N-acetyltransferase family protein (Serratia): antibody Fv design notes

The target is an N-acetyltransferase family protein from Serratia, possibly one domain of it: MSGSNALSCQVAEVDGLLVGFQALSADDALPPDTADIATFSRLSPKVRGVGSALFPATLAAAKSHGFKHINATIRADNVGGLAYYHKMGFRDYDRLPQVPLSDGTPVDRIKKRFSV
The starting Fv, VH then VL, with residues numbered sequentially along each chain: VH: QVQLVQSGAEVKKPGSSVKVSCKASGYTFTSHQIHWVRQAPGQGLEWIGYIIPFFKDTEYNQNFKDKATITADESTNTAYMELSSLRSEDTAFYFCARSNGGIFYWGQGTTVTVSS VL: DIQLTQSPSSLSASVGDRVTMSCKSSQSLYSSKYGRNSLAWYQQKPGKAPKLLIYWADKLESGVPSRFSGSGSGTDFTLTISSLQPEDIATYYCHQYLRGYTFGGGTKLEIK

The two are predicted to dock like this:
Amino acid sequence: MSGSNALSCQVAEVDGLLVGFQALSADDALPPDTADIATFSRLSPKVRGVGSALFPATLAAAKSHGFKHINATIRADNVGGLAYYHKMGFRDYDRLPQVPLSDGTPVDRIKKRFSV
Amino acid sequence: QVQLVQSGAEVKKPGSSVKVSCKASGYTFTSHQIHWVRQAPGQGLEWIGYIIPFFKDTEYNQNFKDKATITADESTNTAYMELSSLRSEDTAFYFCARSNGGIFYWGQGTTVTVSS
Amino acid sequence: DIQLTQSPSSLSASVGDRVTMSCKSSQSLYSSKYGRNSLAWYQQKPGKAPKLLIYWADKLESGVPSRFSGSGSGTDFTLTISSLQPEDIATYYCHQYLRGYTFGGGTKLEIK
């Protein structure tokens, strides 16, 4: 993904190794008061709680930019991601059907939103 | 089975208001947006606005900002649209729709007739 | 603002004919984020609500007869009925959901 439009990018490192990051960006398909979030964590080695550790700084960045909402778009088969965003206070508001993966396999996308 | 059932036909005098209901069943009401669309007799489809039921946030077509008010009641799984200051030009079919990523699944429609 | 132009505004065909109709968008409807064109087709019979036929430009909705198909990408889209049936008398609308929500003006289909 070309993250050239990132408004914030919080990173987590262990002994110089990147173990995860959480980025905010603007998205012209979202309302202007809504930022888009992406959370990535390394699967090997796996470090637990990376997204939770990064979220306070990400939320502070959203507030400082004047956003009222944060949008997350999550694959419906990403059980961990769905649980993570729900735990952080995000709630469902939309579902996109049959979005292809890189191999063509259709997977629904669930949209969740956090009120800043 | 997903279903949207709208309230019955209304005949109103100019200057009055009308409130159309849209009762949802067969899915989690708060997980999807509810949209409203107008169709004047013999005419095409015109988007009015939507609500996100969990958050109660609304967006409106500029042409309807002073005409329509969209609300939702989670306890009854029902969305409402109120039209104010009715004029004969407001005579139309009014549809609610559940949105899946912008893809609409429609209620049966409600006829509103404004005549003196 | 994304405008949709449907053509023809009306057409007449015989049972069994292959029917096509066009929807042109003022801007590309391709979403690089989702790898899909954000266009749907609806069928509306007189006095009834619109019914979803096609989403993502070319995906057939469950329960819709296979004689309906969608094609196209970017700005040019086509709905095809491979063999027209009497129950296909309706007005057909395209709808974009990439940014905002816009409908085409419709194509009214009549049977000779």
């Amino acid at each position: 993904m070309s993250g050239s439009n990132a408004l914030s990018c919080q990173v987590a490192e262990v002994d110089g190794l990147l173990v995860g990051f959480q980025a905010l960006s603007a998205d012209d398909a979202l309302p202007p008061d809504t930022a888009d979030i992406a959370t990535f964590s390394r699967l090997s080695p796996k470090v637990r709680g990376v997204g939770s550790a990064l979220f306070p700084a990400t939320l502070a960045a959203a507030k400082s930019h004047g956003f009222k909402h944060i949008n997350a778009t999550i694959r419906a088969d990403n059980v961990g991601g769905l649980a993570y965003y729900h735990k952080m206070g995000f709630r469902d508001y939309d579902r996109l059907p049959q979005v292809p993966l890189s191999d063509g396999t259709p997977v629904d996308r669930i949209k969740k939103r956090f009120s800043v | 089975q997903v279903q949207l059932v709208q309230s019955g036909a209304e005949v109103k005098k100019p200057g009055s208001s009308v409130k159309v209901s849209c009762k949802a069943s067969g899915y989690t009401f708060t997980s999807h947006q509810i949209h409203w669309v107008r169709q004047a007799p013999g005419q095409g489809l015109e988007w009015i606005g939507y609500i996100i039921p969990f958050f109660k946030d609304t967006e409106y077509n500029q042409n309807f900002k002073d005409k329509a008010t969209i609300t939702a009641d989670e306890s009854t799984n029902t969305a409402y649209m109120e039209l104010s200051s009715l004029r004969s030009e407001d005579t139309a079919f009014y549809f609610c729709a559940r949105s899946n990523g912008g893809i609409f699944y429609w209620g049966q429609g409600t006829t509103v007739t404004v005549s003196s | 603002d994304i405008q949709l132009t449907q053509s023809p505004s009306s057409l007449s065909a015989s049972v069994g004919d292959r029917v096509t109709m066009s929807c042109k968008s003022s801007q590309s409807l391709y979403s690089s984020k989702y790898g899909r064109n954000s266009l749907a087709w609806y069928q509306q019979k007189p006095g009834k609500a619109p019914k979803l036929l096609i989403y993502w430009a070319d995906k057939l909705e469950s329960g819709v007869p296979s004689r309906f198909s969608g094609s196209g990408s970017g700005t040019d889209f086509t709905l095809t009925i491979s063999s027209l049936q009497p129950e296909d008398i309706a007005t057909y609308y395209c709808h974009q959901y990439l940014r905002g929500y816009t409908f085409g003006g419709g194509t009214k289909l009549e049977i000779k």
Every structure and every verdict on binding below is computed; none has been measured in the laboratory.

Candidate 1 carries one mutation, VH Gln33 to Glu in CDR-H1. It is expected to be a stronger binder than the starting design. Gln33 makes only slight contact with target Tyr93 and Asp94. Glu33 packs against both and forms a backbone-to-backbone hydrogen bond with Tyr93, though its negative charge sits near that of Asp94. Nearby, VH His32 gains a hydrogen bond to Asp94, VH Ile52 reaches Arg113 and VH Glu59 reaches Pro31. The fuller contact probably outweighs the charge clash. Glu33 is carried forward, and this design becomes the baseline.

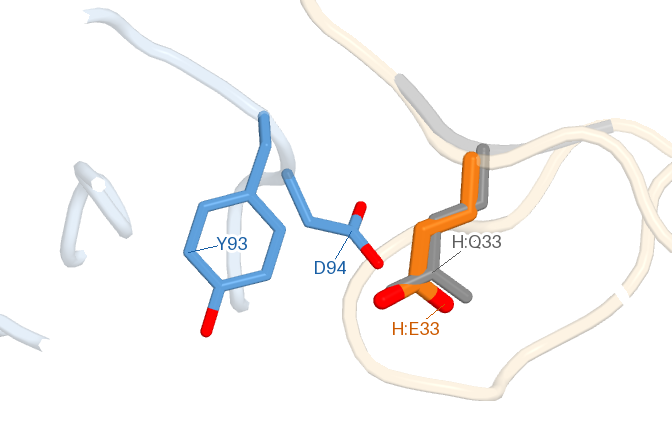
VH Gln33 to Glu near target Tyr93 and Asp94, with the old side chain gray, the new one orange and the target's residues blue. The close-ups each come from a single predicted structure, whose polar contacts are dashed; the description keeps to bonds found in a majority of the models.

Candidate 2 combines VH Phe55 to Tyr, VH Gly102 to Asn and VL Arg36 to Lys. A large predicted loss follows, so all three mutations are dropped. Tyr55 keeps Phe55's packing on target Arg91 and Arg113, and its side chain adds hydrogen bonds to their backbones. Asn102, like Gly102, makes only light contact with Asp94. Lys36 stays against Pro100 but loses Arg36's side-chain hydrogen bond to the backbone of Gln98. The VH His32 and Glu59 contacts with Asp94 and Pro31 also go. These changes don't explain so large a drop, and the mutations can't be separated.

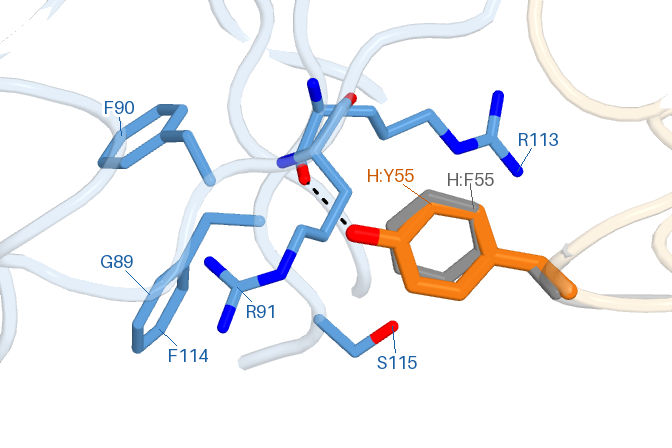
VH Phe55 to Tyr, with target Arg91, Arg113 and Ser115 among the residues drawn.

Candidate 3 brings together VH Ser99 to Asp, VH Asn100 to Val and VL Gly35 to Lys. Predicted affinity is far lower, and the baseline stays. In the baseline, Ser99 hydrogen-bonds to target Asp94, Asn100 lightly touches Asp94, Arg95 and Pro97, and VL Gly35 grazes Pro100. The model finds no reliable placement for the variant, so its new contacts are unknown. One possible factor is Asp99, which would bring a negative charge towards Asp94.

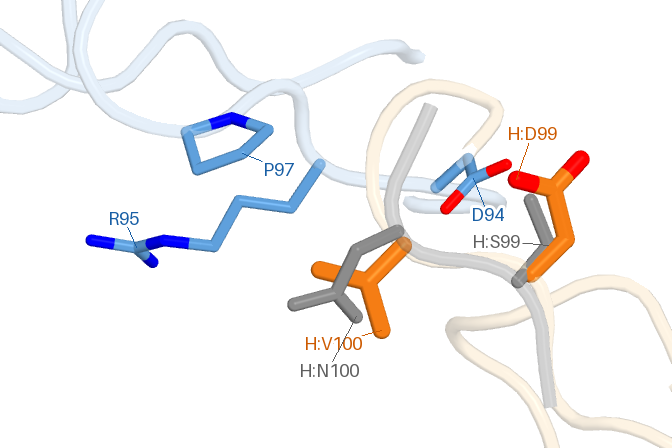
VH Asn100 to Val and Ser99 to Asp, laid onto the earlier design's pose, near target Asp94, Arg95 and Pro97.

Candidate 4 has VH Gly101 to Gln, VL Arg36 to Lys and VL Arg99 to Lys. The calculation strongly disfavors it, and the baseline is unchanged. Gly101 uses its backbone to hydrogen-bond with target Asp94 and with the backbone of Arg95. VL Arg36 serves Gln98 and Pro100, while VL Arg99 packs against Asp28. The variant's pose is too uncertain to read. Both VL mutations preserve positive charge, so the side chain added at Gly101 may be the more disruptive change, but the trial doesn't isolate it.

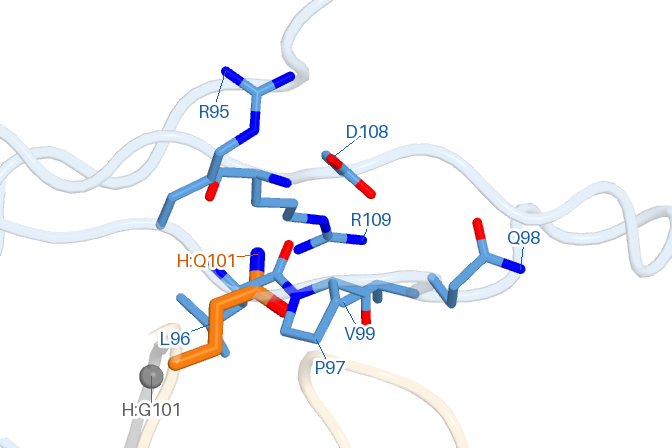
VH Gly101 to Gln, laid onto the earlier design's pose, with target Arg95, Pro97 and Gln98 among the residues drawn.

Candidate 5 changes VH Asn100 to Asp alone. It is expected to be a weaker binder, by a plain margin, and Asn100 is kept. Both residues touch target Asp94, Arg95 and Pro97 only lightly. The visible losses are at neighbors: VH His32 gives up its hydrogen bond to Asp94, and VH Glu33 no longer packs on Tyr93 or Asp94. A likely reason is the extra negative charge close to Asp94.

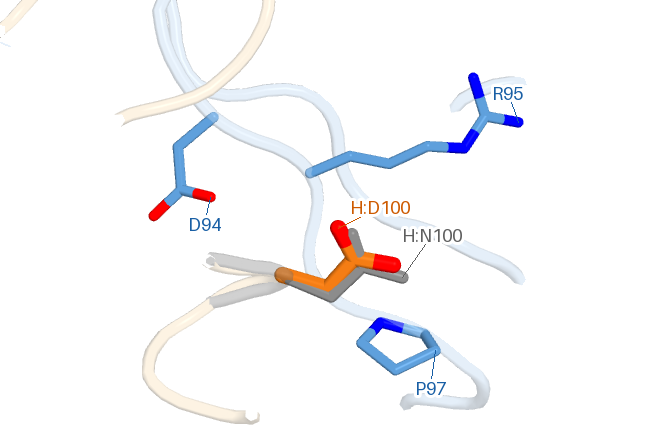
VH Asn100 to Asp near target Asp94, Arg95 and Pro97.

Candidate 6 joins VH Ser31 to Asn, VH Ser99 to Val and VH Gly101 to Lys. Together they are expected to reduce affinity greatly, and none is kept. All three baseline residues serve target Asp94: Ser31 through a backbone-to-backbone hydrogen bond, Ser99 through its side chain and Gly101 through its backbone, which also bonds to that of Arg95. No trustworthy pose emerges for the variant. Val99 can't replace the side-chain hydrogen bond of Ser99, which may be part of the problem.

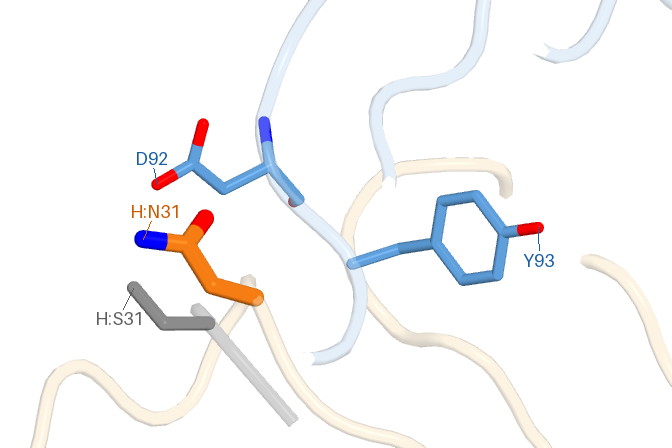
VH Ser31 to Asn, laid onto the earlier design's pose, near target Asp92 and Tyr93.

Candidate 7 contains VH Ile52 to Leu, VH Ser99 to Phe and VL Leu98 to Met. The result is a large predicted loss, leaving the baseline in place. Ile52 packs on target Tyr93 and Arg113, Ser99 hydrogen-bonds to Asp94, and VL Leu98 lightly meets Ala29. The variant's interface isn't modelled with confidence. Leu and Met are mild replacements, whereas Phe99 is much bulkier than Ser and lacks its hydroxyl, so it is the likelier source of trouble, though this remains an inference.

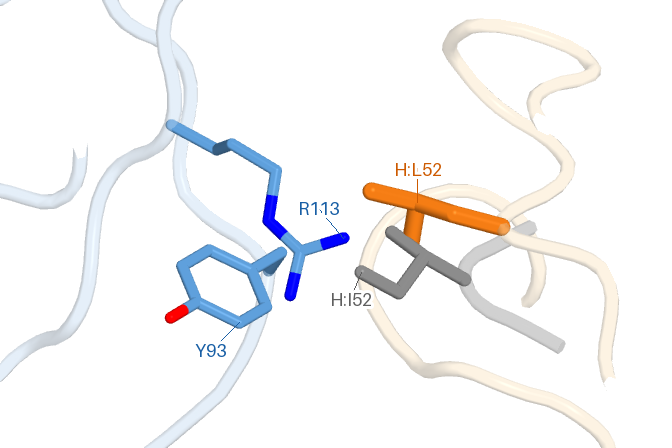
VH Ile52 to Leu near target Tyr93 and Arg113.

Candidate 8 carries VH Ser31 to Tyr, VL Gly35 to Glu and VL Arg36 to Val. Predicted affinity is about level with the baseline, which is retained. Tyr31 keeps the backbone bond with target Asp94 and adds packing on Asp92. Glu35 touches Pro100 as lightly as Gly35 did. Val36 still packs on Pro100 but gives up the hydrogen bond to the Gln98 backbone. VH Asn100 now packs on Pro97, while VH Ile52 loses Arg113 and VH Glu59 loses Pro31. Gains and losses may simply offset one another.

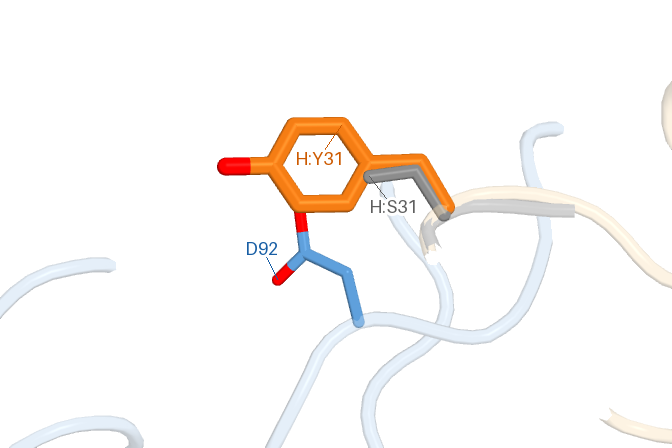
VH Ser31 to Tyr near target Asp92.

Candidate 9 combines VH Glu33 to Ile, VH Phe54 to Arg and VH Phe55 to Tyr. It is disfavored by the calculation, by a plain margin, and is set aside. Ile33 still packs on target Tyr93 but loses the backbone bond there and the contact with Asp94. Arg54 packs on Arg91 as Phe54 did, and its side chain hydrogen-bonds to the Asp92 backbone. Tyr55 bonds to the Arg113 backbone but no longer packs on Arg91. Contacts from VH His32, Ile52 and Glu59 to Asp94, Arg113 and Pro31 disappear. Placing Arg54 beside Arg91 may add charge repulsion.

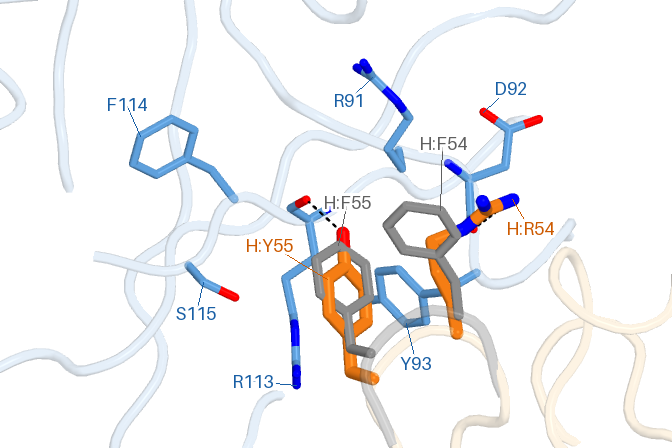
VH Phe55 to Tyr and Phe54 to Arg, with target Arg91, Asp92 and Arg113 among the residues drawn.

Candidate 10 unites VH Phe54 to Gln, VH Ser99 to Tyr and VH Gly101 to Trp. Affinity is predicted to fall sharply, and the baseline stands. Phe54 packs on target Arg91, Ser99 hydrogen-bonds to Asp94, and Gly101 makes its backbone bonds with Asp94 and Arg95. The variant's contacts can't be read reliably. Two large aromatic rings replacing Ser and Gly may be too bulky for this part of CDR-H3.

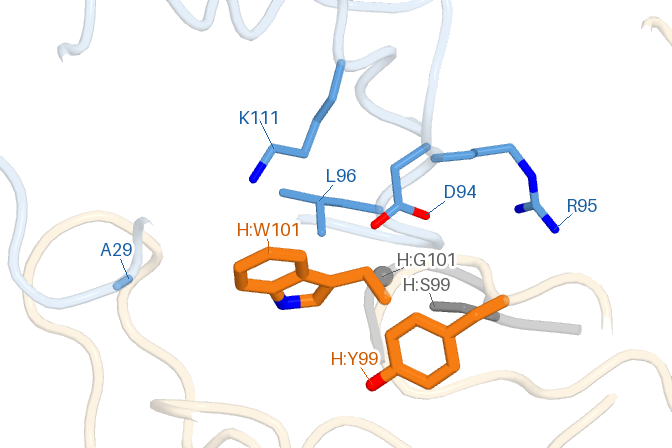
VH Gly101 to Trp and Ser99 to Tyr, with target Asp94, Arg95 and Leu96 among the residues drawn.

Candidate 11 tests VH Ser99 to Tyr by itself. This single change brings a large predicted loss, so Ser99 remains. Its hydrogen bond to target Asp94 is gone, and Tyr99 merely grazes that residue. VH His32 and Glu33 also lose contacts with Asp94, and VH Glu59 leaves Pro31. Since Tyr has a hydroxyl too, size is the more plausible reason than polarity.

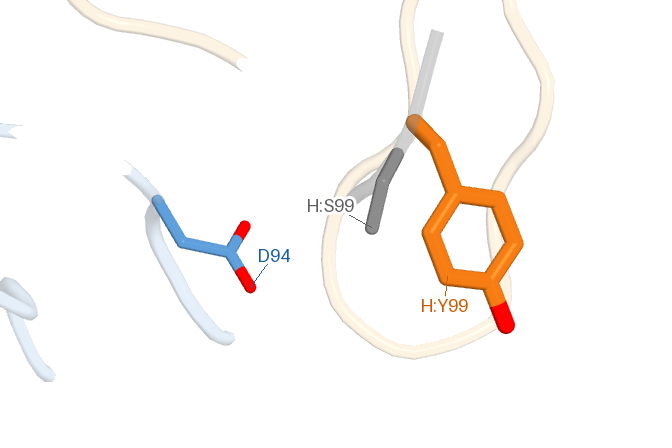
VH Ser99 to Tyr near target Asp94.

Candidate 12 includes VH Ser31 to Asp, VH Glu33 to Gln and VH Phe55 to Tyr. The calculation puts it on a par with the baseline, and nothing is carried forward. Asp31 keeps the backbone bond with target Asp94 but lies near the like-charged Asp92. Gln33 retains the backbone bond and packing at Tyr93, and its side chain now hydrogen-bonds to Asp94. Tyr55 packs on Arg91, Arg113 and Ser115 and bonds to the backbones of both arginines. VH His32 loses its bond to Asp94. The mixed changes fit an even result without showing what each mutation contributes.

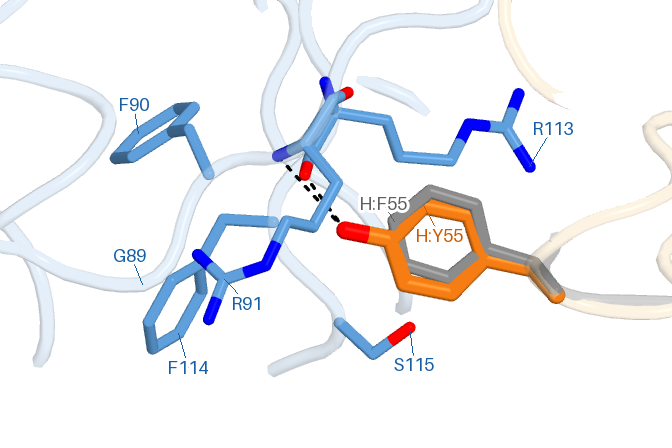
VH Phe55 to Tyr, with target Arg91, Arg113 and Ser115 among the residues drawn.

Candidate 13 alters three VL residues: Lys33 to Asp, Tyr55 to Phe and Arg99 to Asp. It is expected to be a far weaker binder, and the baseline is kept. Lys33 forms salt bridges with target Asp27 and Asp36, Arg99 packs on Asp28, and Tyr55 packs on Pro97 and Gln98. The variant has no dependable pose. Two positive side chains become negative opposite acidic residues, so repulsion is a likely contributor.

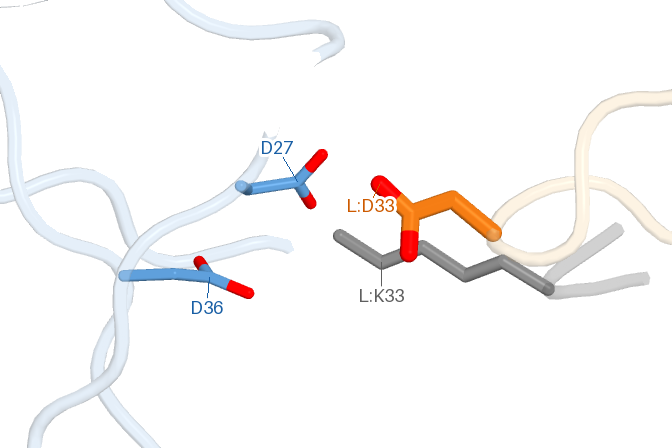
VL Lys33 to Asp, laid onto the earlier design's pose, near target Asp27 and Asp36.

Candidate 14 replaces VL Tyr55 with Glu, and nothing else. Predicted affinity is much lower, and Tyr55 stays. Its packing on target Pro97 and Gln98 shrinks to a slight touch on Pro97. VH Asn100 gains packing on Pro97, but VH His32, Ile52 and Glu59 lose their contacts with Asp94, Arg113 and Pro31. Glu lacks the aromatic ring that can rest against proline, a reasonable explanation for the drop.

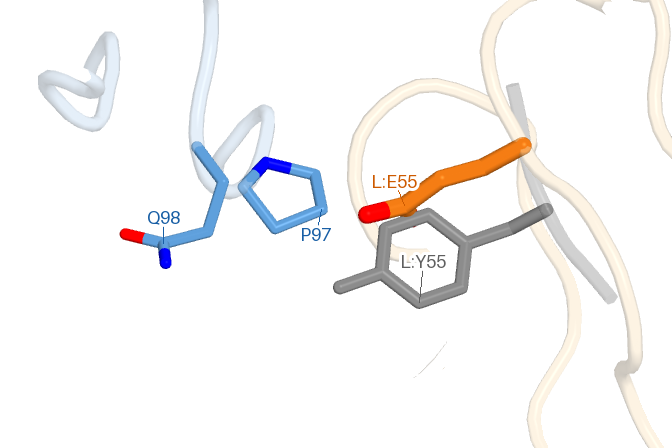
VL Tyr55 to Glu near target Pro97 and Gln98.

Candidate 15 makes VH Ile52 to Pro, VH Phe55 to Leu and VL Tyr55 to Ala. The set is strongly disfavored by the calculation and is not adopted. Pro52 keeps target Tyr93 but loses Arg113, while Leu55 still packs on Arg91 and Arg113. VL Ala55 holds no steady contact where Tyr55 packed on Pro97 and Gln98. VH Ile103 and the side chain of VL Trp56 also lose Pro97, and VH Glu59 loses Pro31. The small Ala side chain probably leaves Pro97 poorly covered, but the three effects remain entangled.

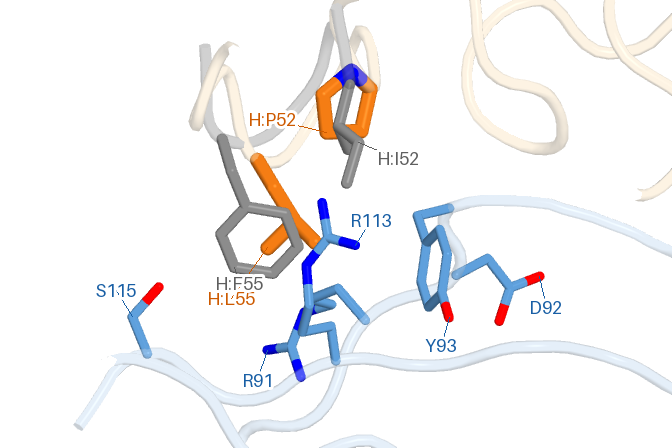
VH Phe55 to Leu and Ile52 to Pro, with target Arg91, Tyr93 and Arg113 among the residues drawn.

Candidate 16 pairs VH Ser31 to Asp and VH Phe54 to Tyr with VL Arg36 to Gln. The trio is expected to enhance affinity, and all three mutations join Glu33 in the new baseline. Asp31 keeps the backbone bond with target Asp94 despite lying near Asp92. Tyr54 packs on Arg91 as Phe54 did. Gln36 still packs on Pro100, without the hydrogen bond to the Gln98 backbone. VH Asn100 now packs on Pro97 and VL Trp56 on Val99. That added packing may help, but no single mutation can be credited.

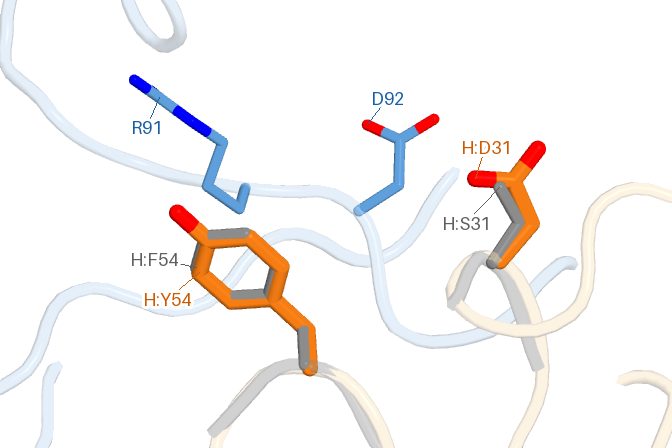
VH Ser31 to Asp and Phe54 to Tyr near target Arg91 and Asp92.

Candidate 16 is the overall best, with a large predicted gain over the starting design. It carries VH Asp31, Glu33 and Tyr54 and VL Gln36: VH: QVQLVQSGAEVKKPGSSVKVSCKASGYTFTDHEIHWVRQAPGQGLEWIGYIIPYFKDTEYNQNFKDKATITADESTNTAYMELSSLRSEDTAFYFCARSNGGIFYWGQGTTVTVSS VL: DIQLTQSPSSLSASVGDRVTMSCKSSQSLYSSKYGQNSLAWYQQKPGKAPKLLIYWADKLESGVPSRFSGSGSGTDFTLTISSLQPEDIATYYCHQYLRGYTFGGGTKLEIK

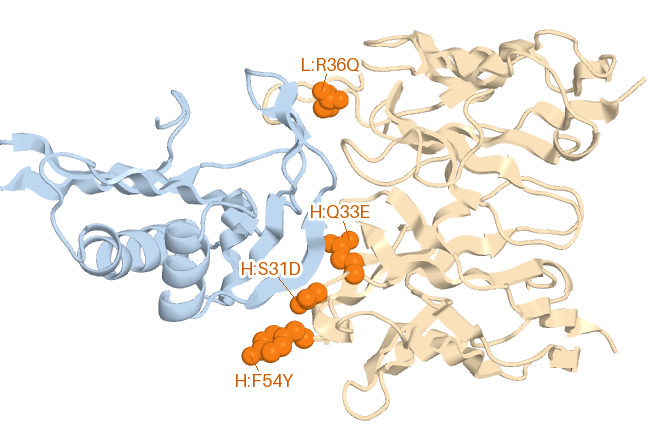
The whole final complex, target pale blue and binder pale orange, with side chains that differ from the start as orange spheres.

What the predictions favor is a binder that meets the target's Tyr93 to Pro100 stretch with a compact CDR-H3 and an aromatic VL surface. The clearest lessons come from single mutations. VH99 favors small, polar Ser beside Asp94; Tyr alone is costly, and Asp, Val and Phe appear only in losing combinations. VH100 favors neutral Asn over Asp. VL55 favors Tyr against Pro97 and Gln98, and Glu is a poor substitute. VH33 favors Glu over Gln in the starting design, although Gln also appears in a combination that breaks even.

Other lessons are less certain. Gly at VH101 looks worth keeping, since Gln, Lys and Trp all occur in heavily losing sets, but none was tested alone. VL Lys33 suits acidic Asp27 and Asp36, and reversing its charge looks risky. At VH54, an aromatic residue against Arg91 is the safer choice. VH55 does well with Phe, while Tyr gives mixed results in combinations. VH31 and VL36 seem more tolerant: VH31 accepts Tyr or Asp, and VL36 accepts Val or Gln, in sets that hold level or gain. VH Asp57, which forms a salt bridge with Arg113, and VL Tyr34 and Trp56, which pack around Leu96, were never varied; their contacts are reasons to keep them, not proof that they are essential. Above all, avoid bulk at VH99 and added negative charge at VH100.